Interviewer: The target is a helix-turn-helix domain-containing protein from the Vibrio harveyi group: MGVDTAIRMGMAKEKLSSSDMAGRCGVVRSTVSRWVNGKTTPSQEQQKEMAEIFRVKYNSFGGVSIRKSKPTYLD

The starting antibody Fv, numbered sequentially along VH and VL, is: VH: EVQLVESGGGLVQPGRSLKLSCLASGSIFEDYAMKWIRQAPGKGLEWVASISGLNDLIYYADTVKGRFTISRDNARNTLYLQMTSLRSEDTALYYCAATDTANPGGEISFWGPGTVVTVSS VL: EIVLTQSPTTMAASPGEKVTLNCLASSSVGYMTWYQQKSGASPKLWIYGTSNLASGVPNRFSGSGSGTSYSLAISSMEAEDVATYYCLHSWNLRTLTFGAGTKLELK

Here is the predicted structure of the unmutated complex.
């Protein structure tokens, strides 16, 4: 599951609009739109903040199999 | 339904240290992001520091970075603020504040009554 | 960093008057939160998500706004509404700034 899909699912689960997410993340609404459409990727810190908002641990956020694809680390 | 009670305030000289505590009751402490907010006499509210419930995120206001350390002990339902190198401008009523991480607005929903810190020579 | 500017700094209103308090953000935000603080008390959540009244808040209060400009309004001033009102933009972990507050007085 990509980060963009994880963001869309988390927003749907928590019933947060793009406007709500922009406010919570300290960004403009268009930045959230780019994230949810996979055009840009939020920073690691932003992903941790979103994981907190969605009530999941960061290492589960996005469901990325980091050790299979590249040397990016999970907890 | 969540109650927060701060303690540890007092009168101290500049350059000294204090450790504030905030005991939470009435709910699952891990579900809350916790904050310290302060209010100088006759002044407005000022955010000091935040700590996540889950994901090891800690943030400080620029005015306290390097001097204050926020921490929590989830087993004891307690939030801490270790304050060092205290200055007269740190004099304030210090509030413990809680935000439910599931709250869609991200608002501070619960405030303690505060503990007074006075830094005076 | 977002700076919130509240106006007016102090306002007096007679019972029954309409009151409007303003909060201007230095850049666009998605929502605004308001706190009421009476003298000698902790702040209370008053309005969240721009326009939603917190539990126990009288219906004479309302919130509105978008982008950079947000308002708290009282349709008919009452003595119990005397307080300082703070706007705040925050998310889970960061409370970036509070506005400096508007002190609302009777008369």

Designer: All structures and binding effects here are model predictions, and experiments might show otherwise.

Interviewer: What does VH Tyr59Ser + Asn103Asp do to binding?

Designer: The starting design has no reliable pose, so the original contacts are unknown. Predicted binding weakens, with no settled pose to explain why.

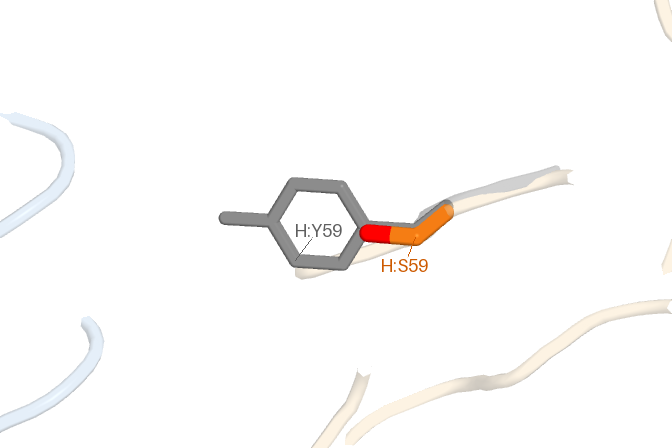
VH Tyr59Ser is overlaid, old side chain gray and new orange, with no target residue (otherwise blue) close enough to draw. Only one of the repeated predictions is pictured each time, with dashes for its possible hydrogen bonds; only those that persist from model to model count as bonds in the text.

Interviewer: Does VH Asn55Ile + Asn103Lys + VL Gly30Ser favour binding or disfavour it?

Designer: It disfavours predicted binding, and the pose remains uncertain.

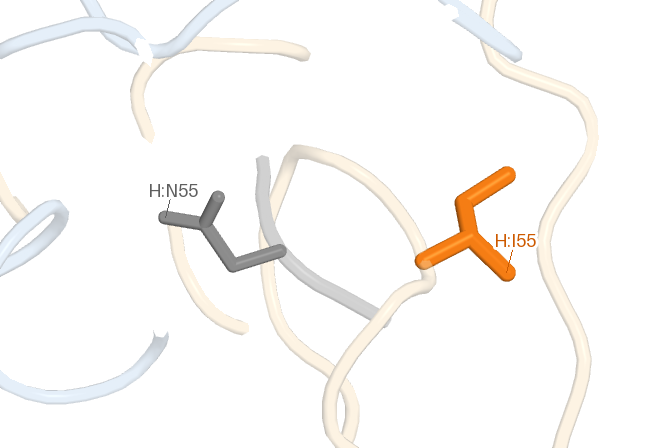
VH Asn55Ile is overlaid, with no target residue nearby.

Interviewer: Is the VH Ala102Gln mutant predicted to be the better binder?

Designer: No, it is predicted comparable, still without dependable contacts. The starting design stays.

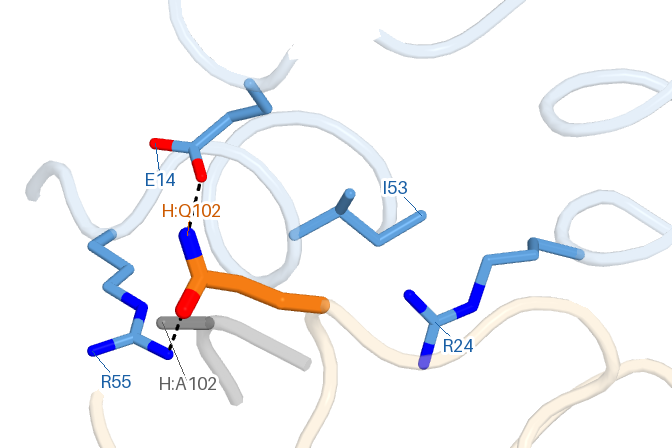
VH Ala102Gln appears with target Glu14, Arg24, Ile53 and Arg55.

Interviewer: Does VH Asp56Gly, in CDR-H2, enhance binding?

Designer: Yes, predicted binding improves, making this the best design so far. Glycine makes no lasting target contact, but its loop now sits against target Glu52. Removing a negative charge may ease repulsion, or glycine may let the loop bend more suitably.

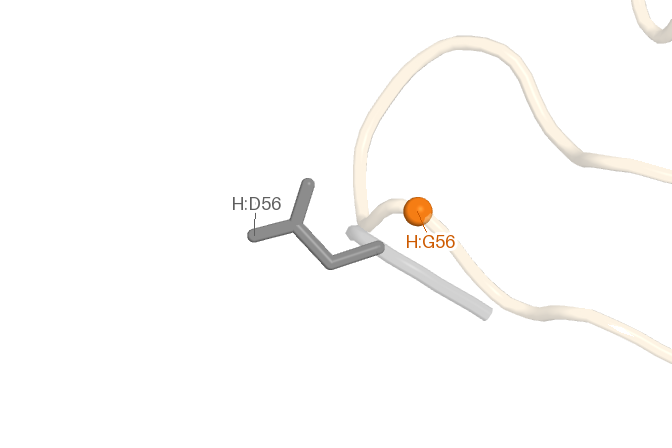
VH Asp56Gly is shown without any target residue in range.

Interviewer: What does VH Asn55Asp do to binding?

Designer: This asparagine hydrogen-bonds to target Glu52 and the backbone of Val56 and Tyr58, and rests against Lys57 and Tyr58. Predicted binding weakens sharply, and the pose becomes unreliable. Aspartate probably fails because it lacks the amide's hydrogen-bond donor and brings negative charge beside Glu52.

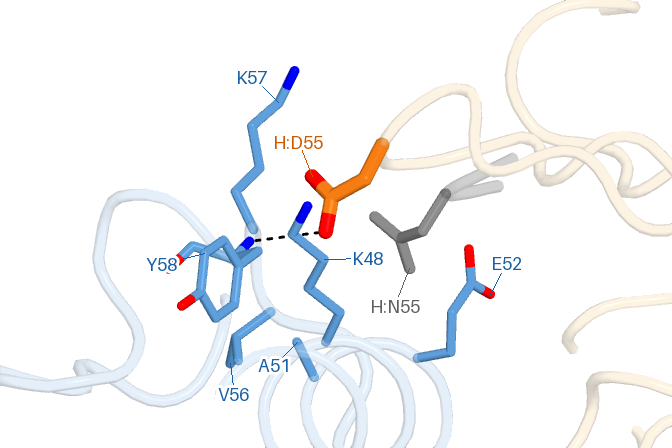
VH Asn55Asp appears with target Glu52, Val56, Lys57 and Tyr58.

Interviewer: Does VH Gly106Thr + VL Gly30Arg + Leu93Ile favour binding or disfavour it?

Designer: Neither glycine holds a contact, while the CDR-L3 leucine bonds backbone to backbone with target Arg24 and lies against Glu49 and Ile53. The combination favours predicted binding and is carried forward. Isoleucine keeps those contacts and adds Glu52, arginine grazes target Asp20, and threonine has no steady partner. As the pose shifts, VL Trp91 gains contacts with Arg24 and the Asp20 backbone, while VH Pro104 loses its backbone bond to Arg24. A closer CDR-L3 fit may help, though no substitution is isolated.

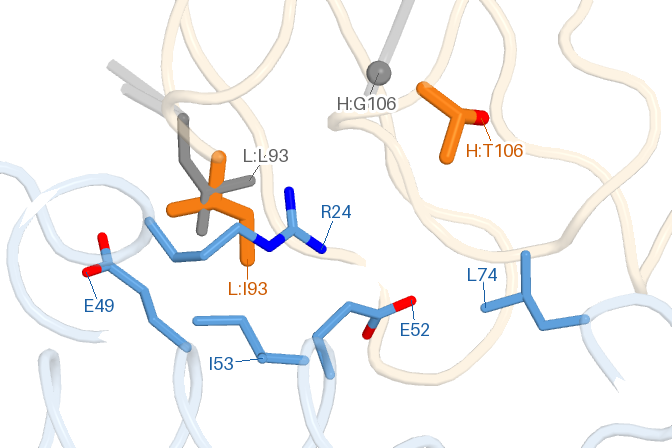
VL Leu93Ile + VH Gly106Thr appear with target Arg24, Glu49, Glu52 and Ile53.

Interviewer: Is VH Gly53Arg + VL Asn92Trp predicted to bind better?

Designer: The glycine only brushes target Glu52, and the asparagine skims Gly23, Arg24 and Gly26. The mutant is predicted far worse. Arginine's backbone bonds to Glu52 and tryptophan meets Arg24 and Ile53, but the pose moves, separating VH Leu57 from Glu52 and VL Trp91 from Asp20. The added bulk may displace useful neighbours.

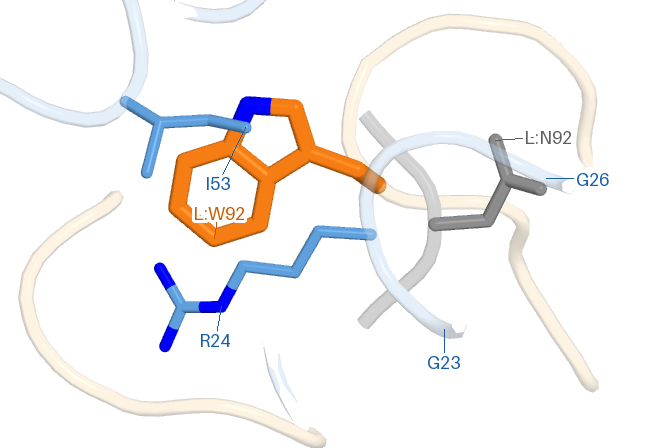
VL Asn92Trp appears with target Gly23, Arg24, Gly26 and Ile53.

Interviewer: Does VH Leu54Tyr enhance binding?

Designer: Leucine leans on target Arg55, and its backbone bonds to Glu52. The substitution reduces predicted binding. Tyrosine touches Glu52, Arg55 and Val56 in a shifted pose, with the backbone bond passing to VH Gly53. These contacts don't clearly explain the loss.

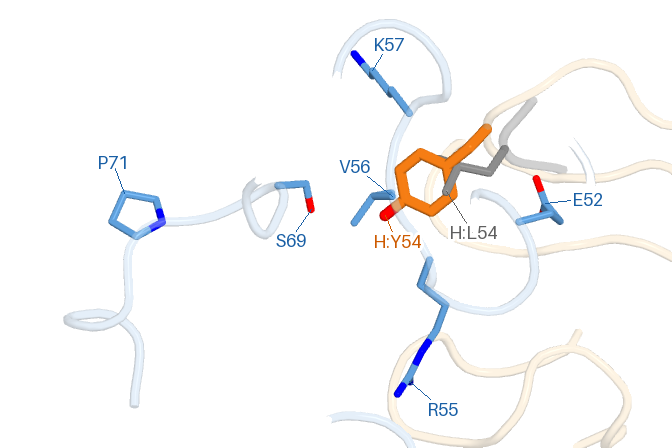
VH Leu54Tyr appears with target Glu52, Arg55, Val56 and Lys57.

Interviewer: What does VH Tyr32Val + VL Arg94Tyr do to binding?

Designer: The tyrosine rests on target Tyr73, while the arginine forms a salt bridge with Glu49 and bonds to the Cys25 backbone. Predicted binding weakens greatly, leaving no trustworthy pose. Losing the charge pair is a plausible cause, though the lost VH ring could also matter.

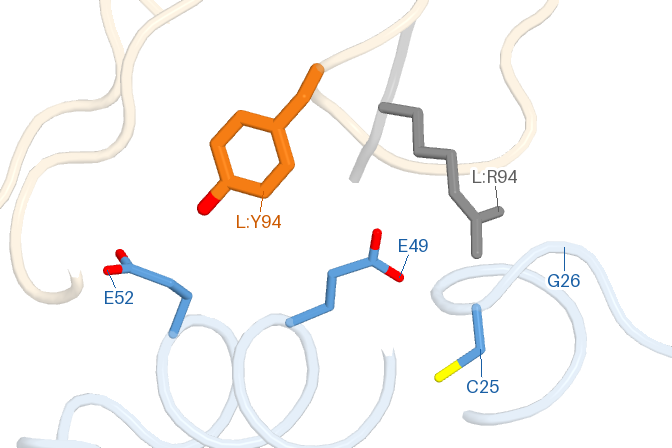
VL Arg94Tyr appears with target Cys25, Gly26, Glu49 and Glu52.

Interviewer: Does VH Glu30Asp + Pro104Lys favour binding or disfavour it?

Designer: The glutamate has no stable contact, and the CDR-H3 proline sits against target Glu52. The pair strongly favours predicted binding and joins the best design so far. Aspartate stays unengaged, while lysine bonds to the target's Glu14 backbone and lies along Leu16. The pose adjusts, bringing VH Thr106 onto Arg24 and adding hydrogen bonds from VH Gly53 to Glu52 and VL Tyr31 to Asp20. Lysine's reach may explain this, but the two substitutions aren't separated.

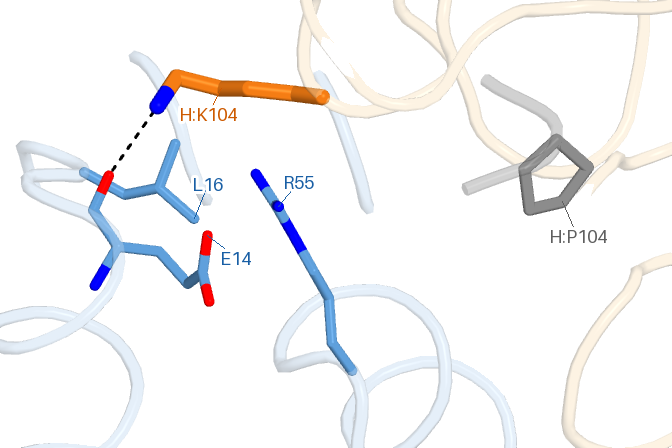
VH Pro104Lys is overlaid beside target Glu14, Leu16 and Arg55.

Interviewer: Is VH Asp30Gly + Thr106Asn + VL Ile93Tyr predicted to be the better binder?

Designer: The aspartate is free, the threonine touches target Arg24, and the isoleucine bonds to Arg24's backbone while contacting Glu49, Glu52 and Ile53. The mutant is predicted much worse. Tyrosine retains only Glu52, neither new VH residue engages, and VH Lys104 and VL Trp91 lose target Leu16. The ring may be too large for this spot.

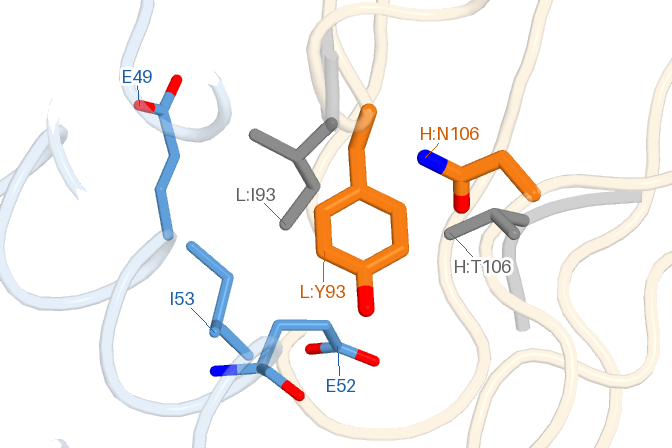
VL Ile93Tyr + VH Thr106Asn are overlaid beside target Glu49, Glu52 and Ile53.

Interviewer: Does VH Asp30Trp + Leu54Trp + Leu57Tyr enhance binding?

Designer: The aspartate has no partner. VH Leu54 bonds to target Glu52 and lines Arg55, Val56 and Lys57, while VH Leu57 covers Lys48, Glu49 and Glu52. Predicted binding drops steeply, and no clear pose remains. The aromatics may overcrowd CDR-H2.

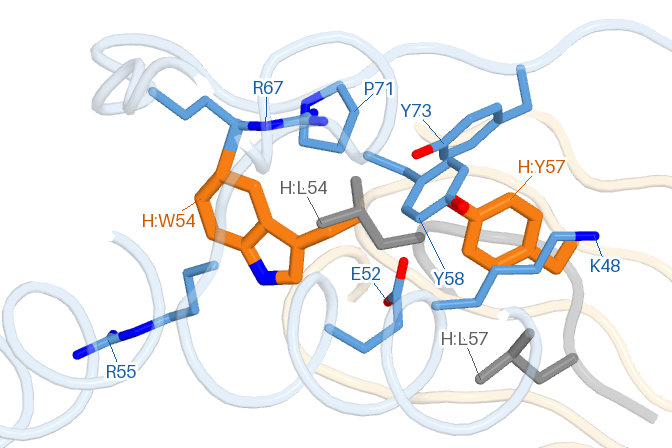
VH Leu54Trp + Leu57Tyr appear with target Lys48, Glu52, Arg55 and Tyr58.

Interviewer: What does VH Thr106Asn + VL Arg30Gly + Ile93Leu do to binding?

Designer: Threonine and isoleucine both contact target Arg24, and the arginine now forms a salt bridge with Asp20. Predicted binding weakens greatly. The bridge disappears, asparagine only grazes Arg24, and leucine keeps the backbone bond but misses Glu52. VL Tyr31 also releases Asp20, and VH Lys104 leaves Leu16, so several losses probably add up.

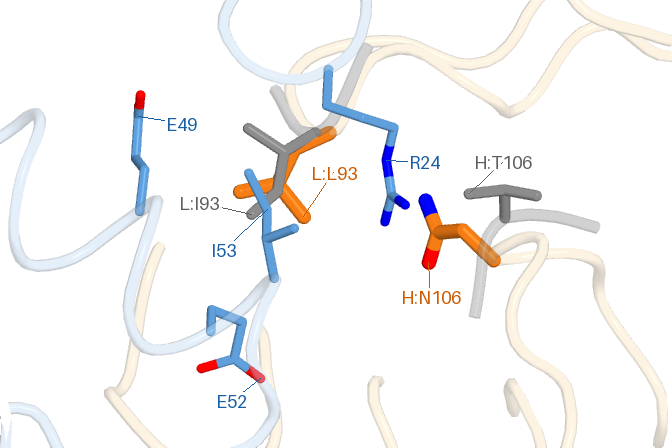
VL Ile93Leu + VH Thr106Asn appear with target Arg24, Glu49, Glu52 and Ile53.

Interviewer: Does VH Asp31Tyr + Ser52Asp favour binding or disfavour it?

Designer: The aspartate lightly touches target Thr72 and Tyr73, and the serine hydrogen-bonds to target Glu52. The pair strongly disfavours predicted binding, leaving the pose unresolved. Replacing a hydroxyl with a carboxylate likely repels Glu52, although the tyrosine may contribute.

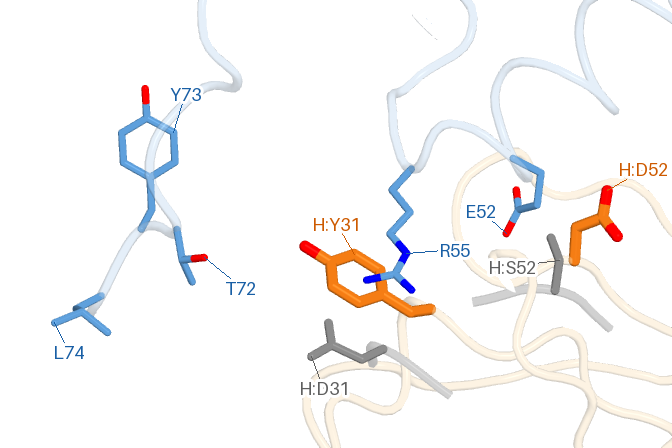
VH Ser52Asp + Asp31Tyr appear with target Glu52, Arg55, Thr72 and Tyr73.

Interviewer: Is VL Ile93Val + Arg94Ile predicted to bind better?

Designer: Together these residues link the target's Arg24 and Cys25 backbone to the helix carrying Glu49. The mutant is predicted far worse, with no dependable pose. Valine offers less packing surface and isoleucine cannot form a salt bridge, which may undo that link.

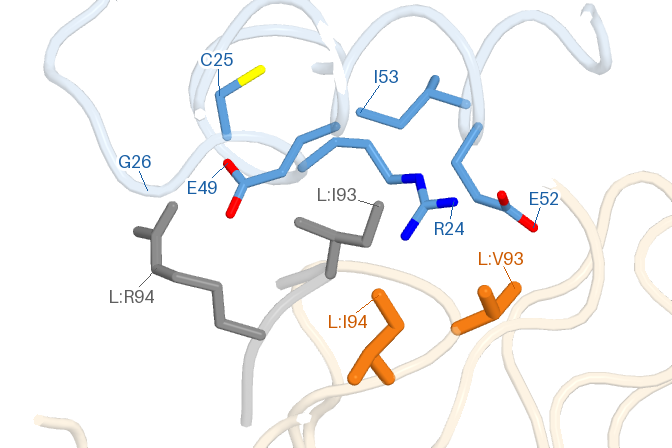
VL Ile93Val + Arg94Ile are laid onto the earlier pose beside target Arg24, Cys25, Glu49 and Ile53.

Interviewer: Does VH Leu54Tyr + Asn103Thr enhance binding?

Designer: The leucine contacts target Glu52 and Arg55 through Lys57, while the asparagine has no steady partner. Predicted binding is essentially unaltered, so neither substitution is kept. Tyrosine retains the backbone bond and trades Lys57 for packing against Glu52, and threonine stays free. VH Tyr59 and Lys104 lose some packing while VL Tyr31 gains some, so the changes may cancel.

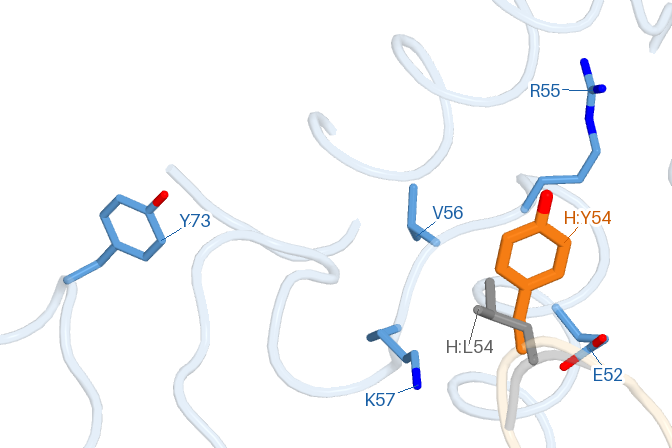
VH Leu54Tyr appears with target Glu52, Arg55, Val56 and Lys57.

Interviewer: Which design is best overall?

Designer: It carries VH Glu30Asp + Asp56Gly + Pro104Lys + Gly106Thr and VL Gly30Arg + Leu93Ile. It has a confident modelled interface and is predicted to bind far better than the start: VH: EVQLVESGGGLVQPGRSLKLSCLASGSIFDDYAMKWIRQAPGKGLEWVASISGLNGLIYYADTVKGRFTISRDNARNTLYLQMTSLRSEDTALYYCAATDTANKGTEISFWGPGTVVTVSS VL: EIVLTQSPTTMAASPGEKVTLNCLASSSVRYMTWYQQKSGASPKLWIYGTSNLASGVPNRFSGSGSGTSYSLAISSMEAEDVATYYCLHSWNIRTLTFGAGTKLELK

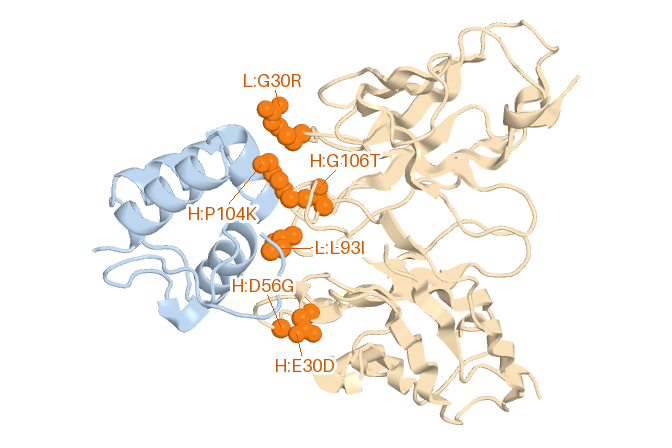
The final complex shows the target pale blue, the binder pale orange and the substituted side chains as orange spheres.

Interviewer: What does this target want from a binder?

Designer: The predictions favour neutral hydrogen-bond donors, VH Ser52 and Asn55, around target Glu52, supported by leucines at VH 54 and 57 and glycine at VH 56. They favour an arginine and a tyrosine at each of two other target acids: VL Arg94 and VH Tyr59 at Glu49, and VL Arg30 and Tyr31 at Asp20. VL Trp91, VL Ile93 and VH Thr106 gather around target Arg24, while the long VH Lys104 reaches Glu14 and Leu16.

They argue against acids at VH 52, 55 and 56, against losing either VL arginine, and against extra bulk at VH 53 and 57 or VL 92 and 93. Tyrosine at VH 54 brings no predicted gain. Most of these preferences come from combined substitutions, so the clearest are keeping VH Asn55 and replacing VH Asp56 with glycine.